A phenylalanine on one strand of the target offers its flat, nonpolar ring to a binder, amid arginines, lysines and threonines. The target is a bacterial DUF2945 domain-containing protein, possibly just one domain of it, and its partner is a 77-residue minibinder.

Target sequence: MPQEFRRGDRVEWNFRGRRVVGKVRKRLTARTEVAGQVVAASKDDPRYLVRSEKTGKETVRRPSGLTKLS

Starting binder: HNKNFMKERKIILRDKKGNEIRLAPGSPHFKAAFGLLSGDPEAEKESPAVAQAFNEVEALLAQGYEIPFSQRLVPVN

In silico complex, binder last:
């Protein structure tokens, strides 16, 4: 079952073996475009717009790739 | 209050001995290091040069270089 996250949740994810910390900006539940990339999100297959706290860069991640931090 | 500030980004790789490699803004190596700090899987797809720069930056990290937290953003109108 996919884990659900809320806007403002502090999360971490892995990229190329590096731990990255950021915050959830938006839950994507419909096909949309983010930074010129099509995101094939749906209610049954949601994606999350997350923002790195180090750079402020937003990227899209699957819920399976995110861990909520306390 | 200056409304025409440019986004200022400085990325310097630094090892534990104090050796520094300065990454030119907009270069493939700058984009790779920024992508690593951002955790952005789409960054390496920008161009073959950026994709190769990821490998080269990662090799420097394996040699003991680090990407310090010195990046600063300024307002852009």
């Amino acid at each position: 079952m996919p884990q659900e996250f809320r806007r403002g949740d502090r999360v971490e994810w892995n990229f190329r073996g590096r731990r990255v910390v950021g915050k959830v900006r938006k839950r994507l539940t419909a096909r949309t475009e983010v930074a010129g990339q099509v995101v094939a999100a749906s209610k049954d297959d949601p994606r999350y717009l997350v923002r790195s706290e180090k750079t402020g860069k937003e990227t899209v991640r699957r819920p399976s790739g995110l861990t909520k931090l306390s | 209050h200056n409304k025409n500030f440019m986004k200022e980004r400085k990325i310097i790789l630094r090892d534990k001995k104090g050796n520094e490699i300065r990454l030119a803004p907009g270069s493939p190596h700058f984009k790779a290091a920024f992508g690593l700090l951002s955790g952005d899987p789409e960054a390496e797809k920008e161009s073959p040069a950026v994709a190769q720069a990821f490998n080269e930056v990662e090799a420097l990290l394996a040699q003991g270089y680090e990407i310090p937290f010195s990046q600063r953003l300024v307002p852009v109108n």

Every structure and binding effect described here is predicted by computation, not measured. Each round makes substitutions in the current lead, the best binder so far, beginning with this one.

## Round 1: Both ends of the interface

What do Phe34Leu, Leu37Arg, Glu58Trp and Phe69Tyr do together?

Result: The variant ranks far lower, with no reliable pose. In the lead, binder Phe34 rests against target Thr55 and Lys57, and binder Glu58 forms a salt bridge with target Arg16. Removing an acid and adding an arginine may suit this positive surface poorly.

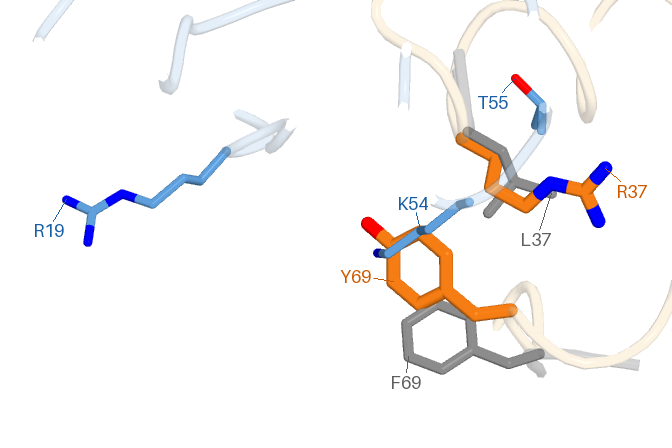
Leu37Arg and Phe69Tyr, overlaid on the earlier pose near target Arg19, Lys54 and Thr55, with old side chains gray, new ones orange and target residues blue. Dashes in these pictures mark polar contacts in a single prediction; the text follows the consensus of the predictions, so the two can differ.

## Round 2: Ring to methyl

How does Phe34Ala, in the first helix, fare alone?

Result: The predicted loss is large, and the binding arrangement becomes uncertain. Alanine's methyl group probably cannot replace the ring's packing against target Thr55 and Lys57.

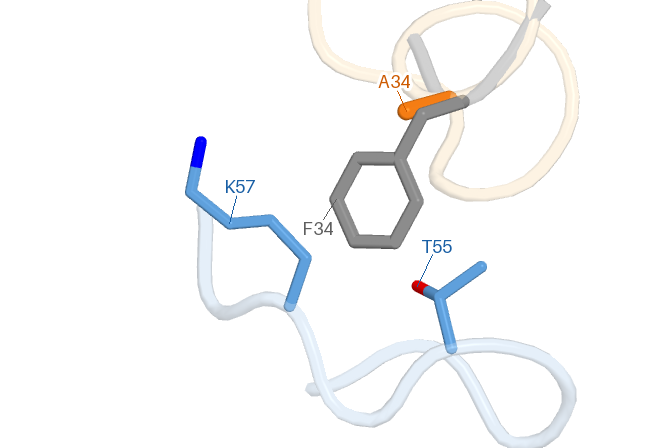
Phe34Ala beside target Thr55 and Lys57.

## Round 3: Moving nonpolar bulk

What follows from Leu36Ala, Asp40Leu, Glu42Tyr and Phe69Trp?

Result: The modelled interface deteriorates sharply, leaving no dependable pose. Binder Leu36 normally lies against target Phe15, Arg16 and Arg18, while binder Asp40 pairs with target Lys57 and hydrogen-bonds to target Thr59. Alanine lacks the reach and leucine the polarity, though neither is tested alone.

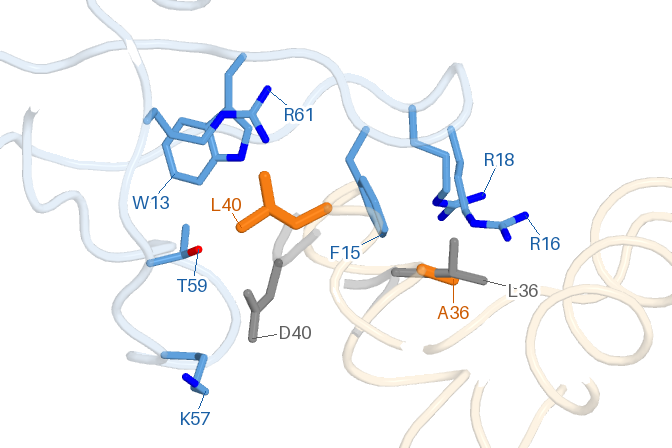
Leu36Ala and Asp40Leu on the earlier pose, near target Phe15, Arg16, Arg18, Lys57 and Thr59.

## Round 4: A helical glycine

What happens with Gly35Phe in the first helix?

Result: It ranks much lower and cannot be placed with confidence. The glycine only grazes target Phe15, so lost contacts explain little. A ring may crowd the interface or the binder's own fold.

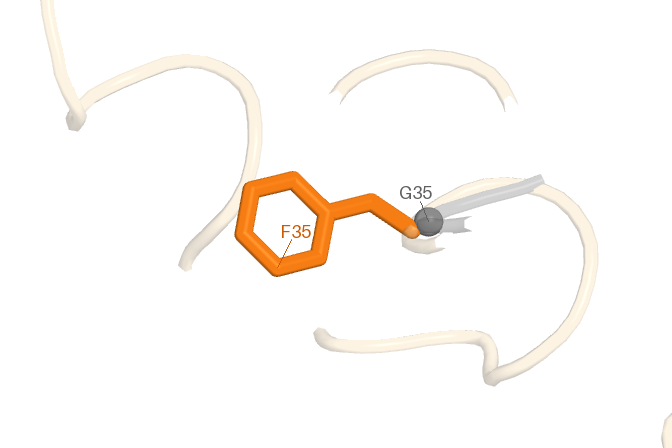
Gly35Phe on the earlier pose, with no target residue close enough to draw.

## Round 5: Prolines in and out

What about Gly35Ala, Pro41Glu, Asn55Pro and Pro75Leu?

Result: This is a predicted gain, and the variant becomes the current lead. Glu41, in the binder's second helix, keeps proline's packing on target Phe15 and adds a salt bridge to target Arg61. Binder Ala35 and Pro55 touch only lightly, as their predecessors did, and Leu75 makes no lasting contact.

Elsewhere, binder Leu37, Glu44 and Phe69 gain packing on target Lys54, Phe15 and Thr55, respectively. Binder Asp40 loses its salt bridge and hydrogen bond, and Glu58 its packing on target Arg16. The new charge pair is a plausible cause of the gain, but no substitution is isolated.

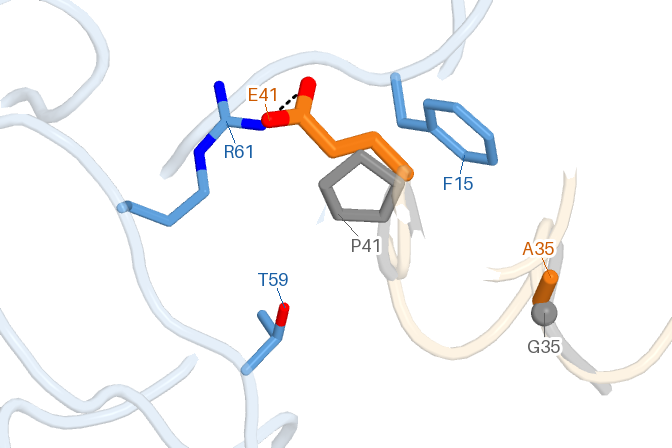
Pro41Glu and Gly35Ala near target Phe15, Thr59 and Arg61.

## Round 6: Larger side chains

How does the new lead respond to Ala35Leu, Leu37Phe, Ser38Asp and Phe54Tyr?

Result: The ranking falls steeply, and no trustworthy pose emerges. Binder Ser38 donates or accepts a hydrogen bond with target Thr55, and binder Leu37 nestles against target Lys54 and Thr55. Aspartate may disturb that bond, or the added bulk may not fit.

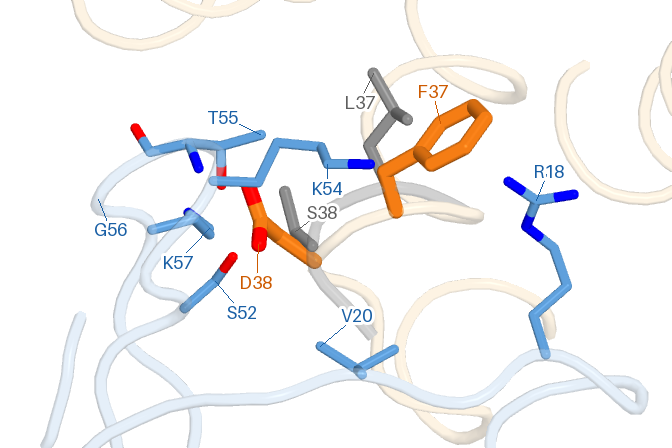
Ser38Asp and Leu37Phe on the earlier pose, near target Ser52, Lys54, Thr55 and Lys57.

## Round 7: Acid to base

What comes of Ala35Gly, Glu41Lys, Pro68Ile and Ser70Thr?

Result: A large predicted loss follows, with the pose unresolved. Lysine puts a positive charge where binder Glu41 pairs with target Arg61, so repulsion is a reasonable suspect. Binder positions 68 and 70 have no lasting target contact in the lead.

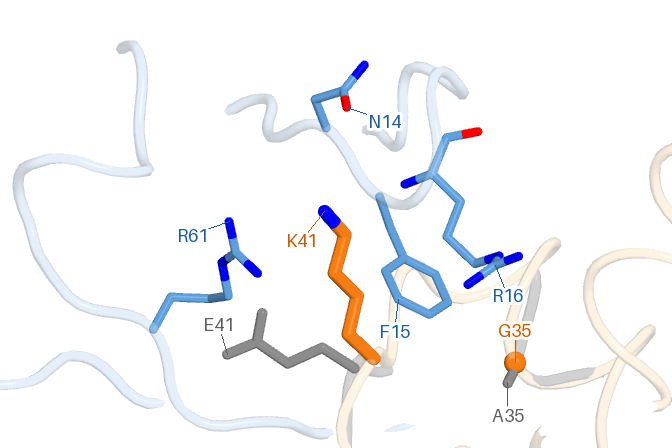
Glu41Lys and Ala35Gly on the earlier pose, near target Phe15, Arg16 and Arg61.

## Round 8: Branching and charge

Where do Leu36Ile, Glu46Lys, Pro55Lys and Gln71Glu take the design?

Result: It ranks lower. Binder Ile36 keeps leucine's contact with target Arg18 but loses target Phe15 and Arg16, perhaps because isoleucine branches nearer the backbone. Binder Glu44 also leaves target Phe15. The other three substitutions only make or break glancing contacts.

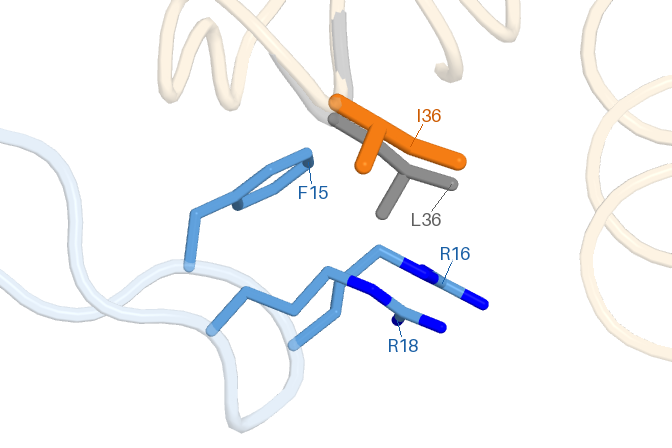
Leu36Ile beside target Phe15, Arg16 and Arg18.

## Round 9: Aromatic to aliphatic

What does Phe34Leu do by itself?

Result: The modelled interface deteriorates. Leucine still meets target Thr55 and Lys57, and binder Asp40 even regains its salt bridge to that lysine, so the contacts do not explain the loss. Considering alanine's result too, the broad ring may simply cover this patch better.

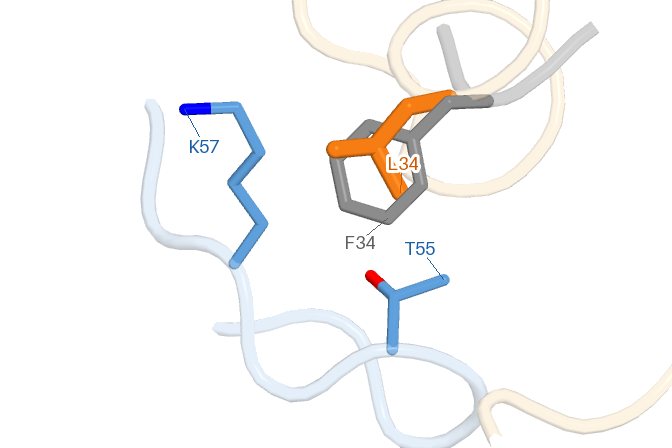
Phe34Leu beside target Thr55 and Lys57.

## Round 10: One base for another

What is the effect of Arg72Lys, in the binder's third strand?

Result: The ranking is essentially unchanged, and the lead stays. Neither side chain holds a target contact. Binder Asp40 recovers its hydrogen bond to target Thr59, without evident benefit.

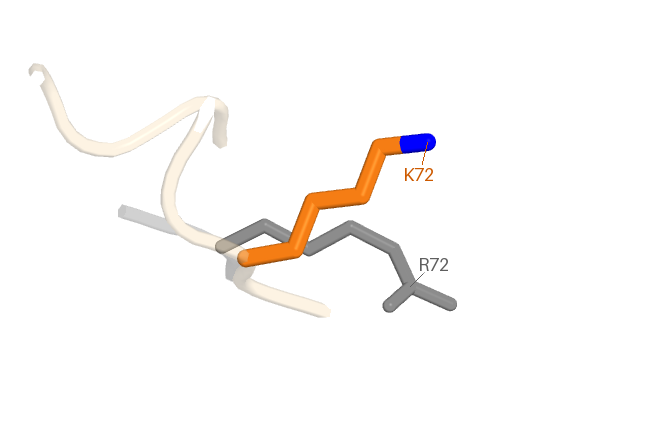
Arg72Lys, with no target residue within drawing range.

## Round 11: Redistributing charge

How do Leu37Asp, Glu44Gly, Glu58Arg and Phe69Trp play out?

Result: The variant ranks far lower and lacks a credible pose. Binder Glu44 and Glu58 both form salt bridges with target Arg16 in the lead. Removing one acid and reversing the other's charge probably contributes, as may making binder Leu37 polar.

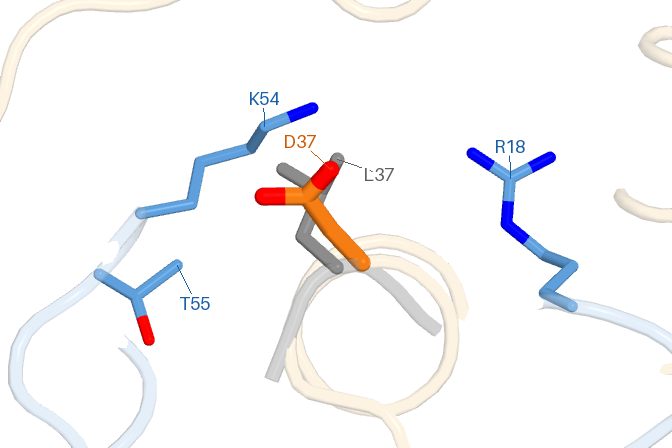
Leu37Asp on the earlier pose, near target Arg18, Lys54 and Thr55.

## Round 12: Around the loop

What do Leu36Met, Gly39Ile, Asp40Glu and Glu58Tyr bring?

Result: They bring a heavy predicted loss and an uncertain pose. Gly39, in a binder loop, hydrogen-bonds through its backbone to target Trp13, and branched isoleucine may not adopt the same shape. Tyrosine also removes an acid facing target Arg16.

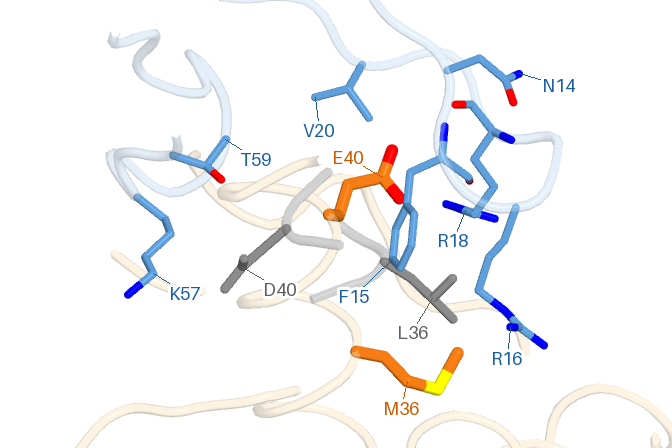
Asp40Glu and Leu36Met on the earlier pose, near target Phe15, Arg16, Arg18 and Lys57.

## Round 13: Adding a hydroxyl

What does Phe5Tyr do in the binder's first strand?

Result: The prediction holds about level, and the substitution is not kept. Neither ring steadily touches the target, so the hydroxyl apparently has nothing to offer there.

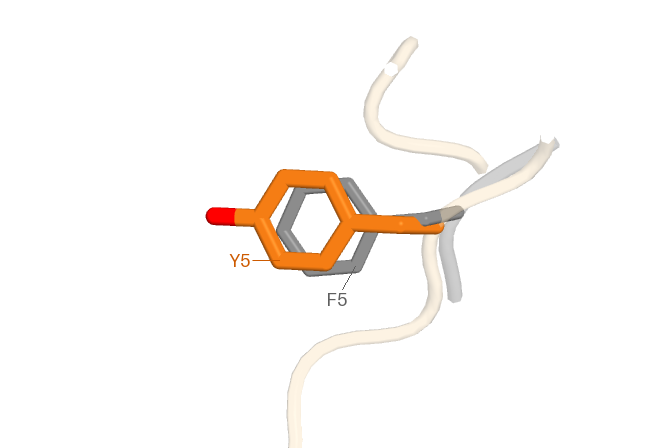
Phe5Tyr, with no target residue near enough to show.

## Round 14: Two rings and an acid

How do Phe34Leu, Glu41Met, Phe69Tyr and Gln71Glu combine?

Result: The modelled interface deteriorates badly, with no convincing pose. Phe34Leu already carries a predicted cost alone, and neutral methionine cannot keep binder Glu41's salt bridge to target Arg61. These effects may compound.

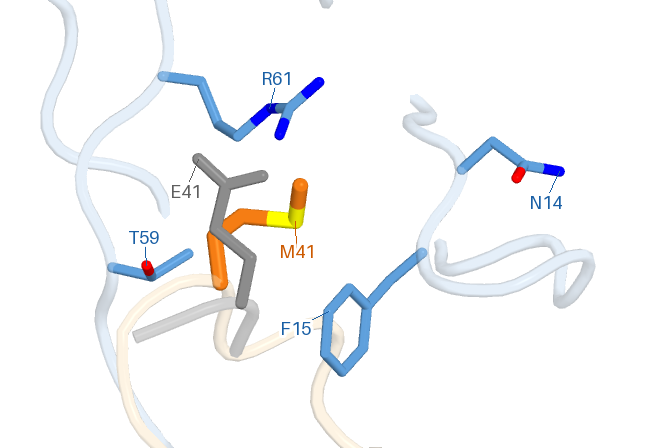
Glu41Met near target Phe15, Thr59 and Arg61.

## Round 15: Replacing both rings

What about Phe34Ala, Leu37Lys, Glu58Ile and Phe69Met?

Result: This set ranks far below the lead, its placement unsettled. It replaces binder Phe34, Leu37 and Phe69, which all press against target Thr55, and removes an acid. Round 2 suggests that Phe34Ala could suffice for the loss.

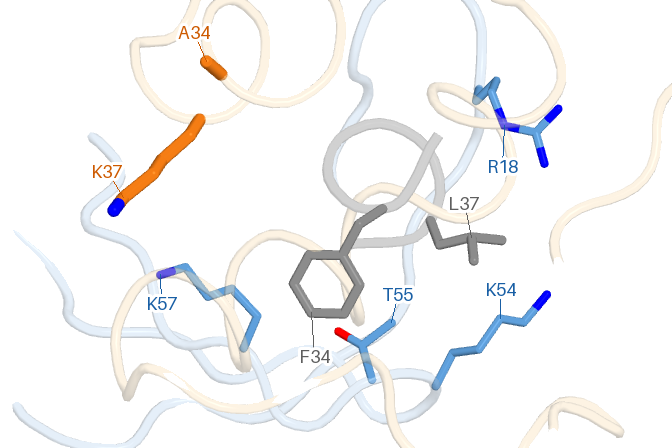
Leu37Lys and Phe34Ala on the earlier pose, near target Lys54, Thr55 and Lys57.

## Round 16: Small to large, large to small

What follows from Ala35Arg, Gly39Trp, Leu61Tyr and Phe69Ser?

Result: The predicted loss is severe, and no pose is reliable. Large side chains replace binder Ala35 and Gly39, close to target Phe15 and Trp13, while serine gives up the ring against target Thr55. Crowding and lost packing are both plausible.

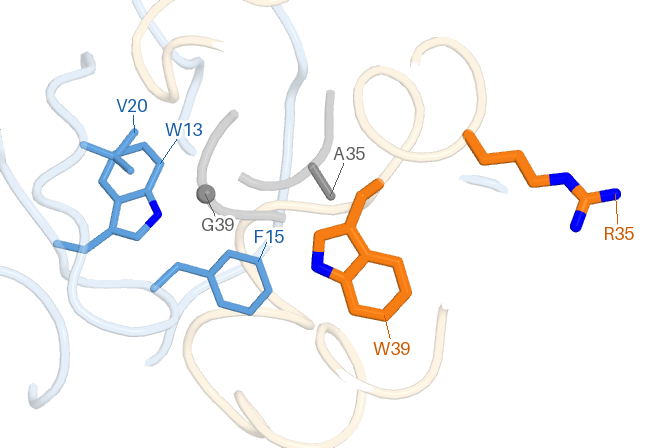
Gly39Trp and Ala35Arg on the earlier pose, near target Trp13, Phe15 and Val20.

## Round 17: A strand proline

What does Pro68Ile do on its own?

Result: The modelled interface improves, and this variant takes the lead. Neither residue steadily contacts the target, but binder Leu37 trades packing on target Lys54 for a backbone hydrogen bond to target Ser52. Isoleucine suits strands better than proline and may act indirectly, next to binder Phe69. The loss in round 7 thus probably arises from its companions or their combination.

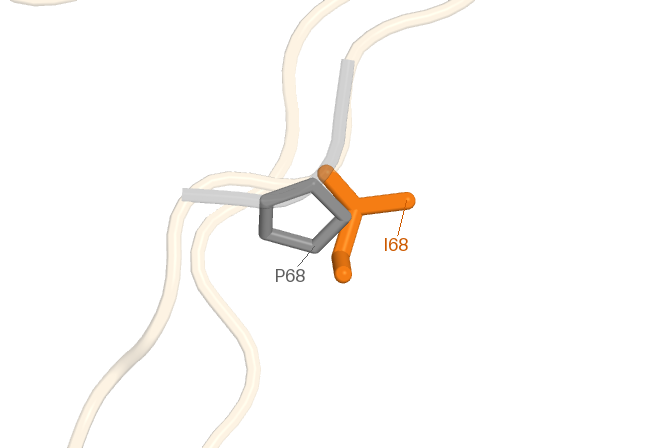
Pro68Ile, with no target residue close enough to appear.

## What the target wants

The best design carries Gly35Ala, Pro41Glu, Asn55Pro, Pro68Ile and Pro75Leu. It ranks far above the start, with a confidently predicted interface.

Final binder: HNKNFMKERKIILRDKKGNEIRLAPGSPHFKAAFALLSGDEEAEKESPAVAQAFPEVEALLAQGYEIIFSQRLVLVN

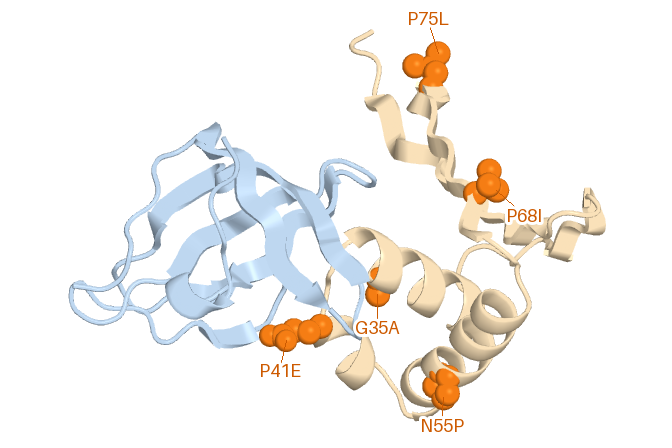
The final complex, with the target pale blue, the binder pale orange and side chains differing from the start as orange spheres.

The predictions favor nonpolar packing bordered by acids. Binder Phe34 covers target Thr55 and Lys57, and has the clearest evidence, since leucine and alanine each rank lower alone. Binder Leu37 and Phe69 also meet target Thr55, while binder Leu36 and Phe54 lie against target Phe15 and Arg16. Binder Glu41 pairs with target Arg61, and binder Glu44 and Glu58 with target Arg16.

The favored design also keeps binder Ser38 hydrogen-bonded to target Thr55, Gly39 bonded through its backbone to target Trp13, a small residue at 35 and isoleucine at 68. The predictions advise against shrinking Phe34, adding bulk at 35 or 39, and removing or reversing the interface acids, although the evidence on Gly39 and the acids comes only from combined substitutions.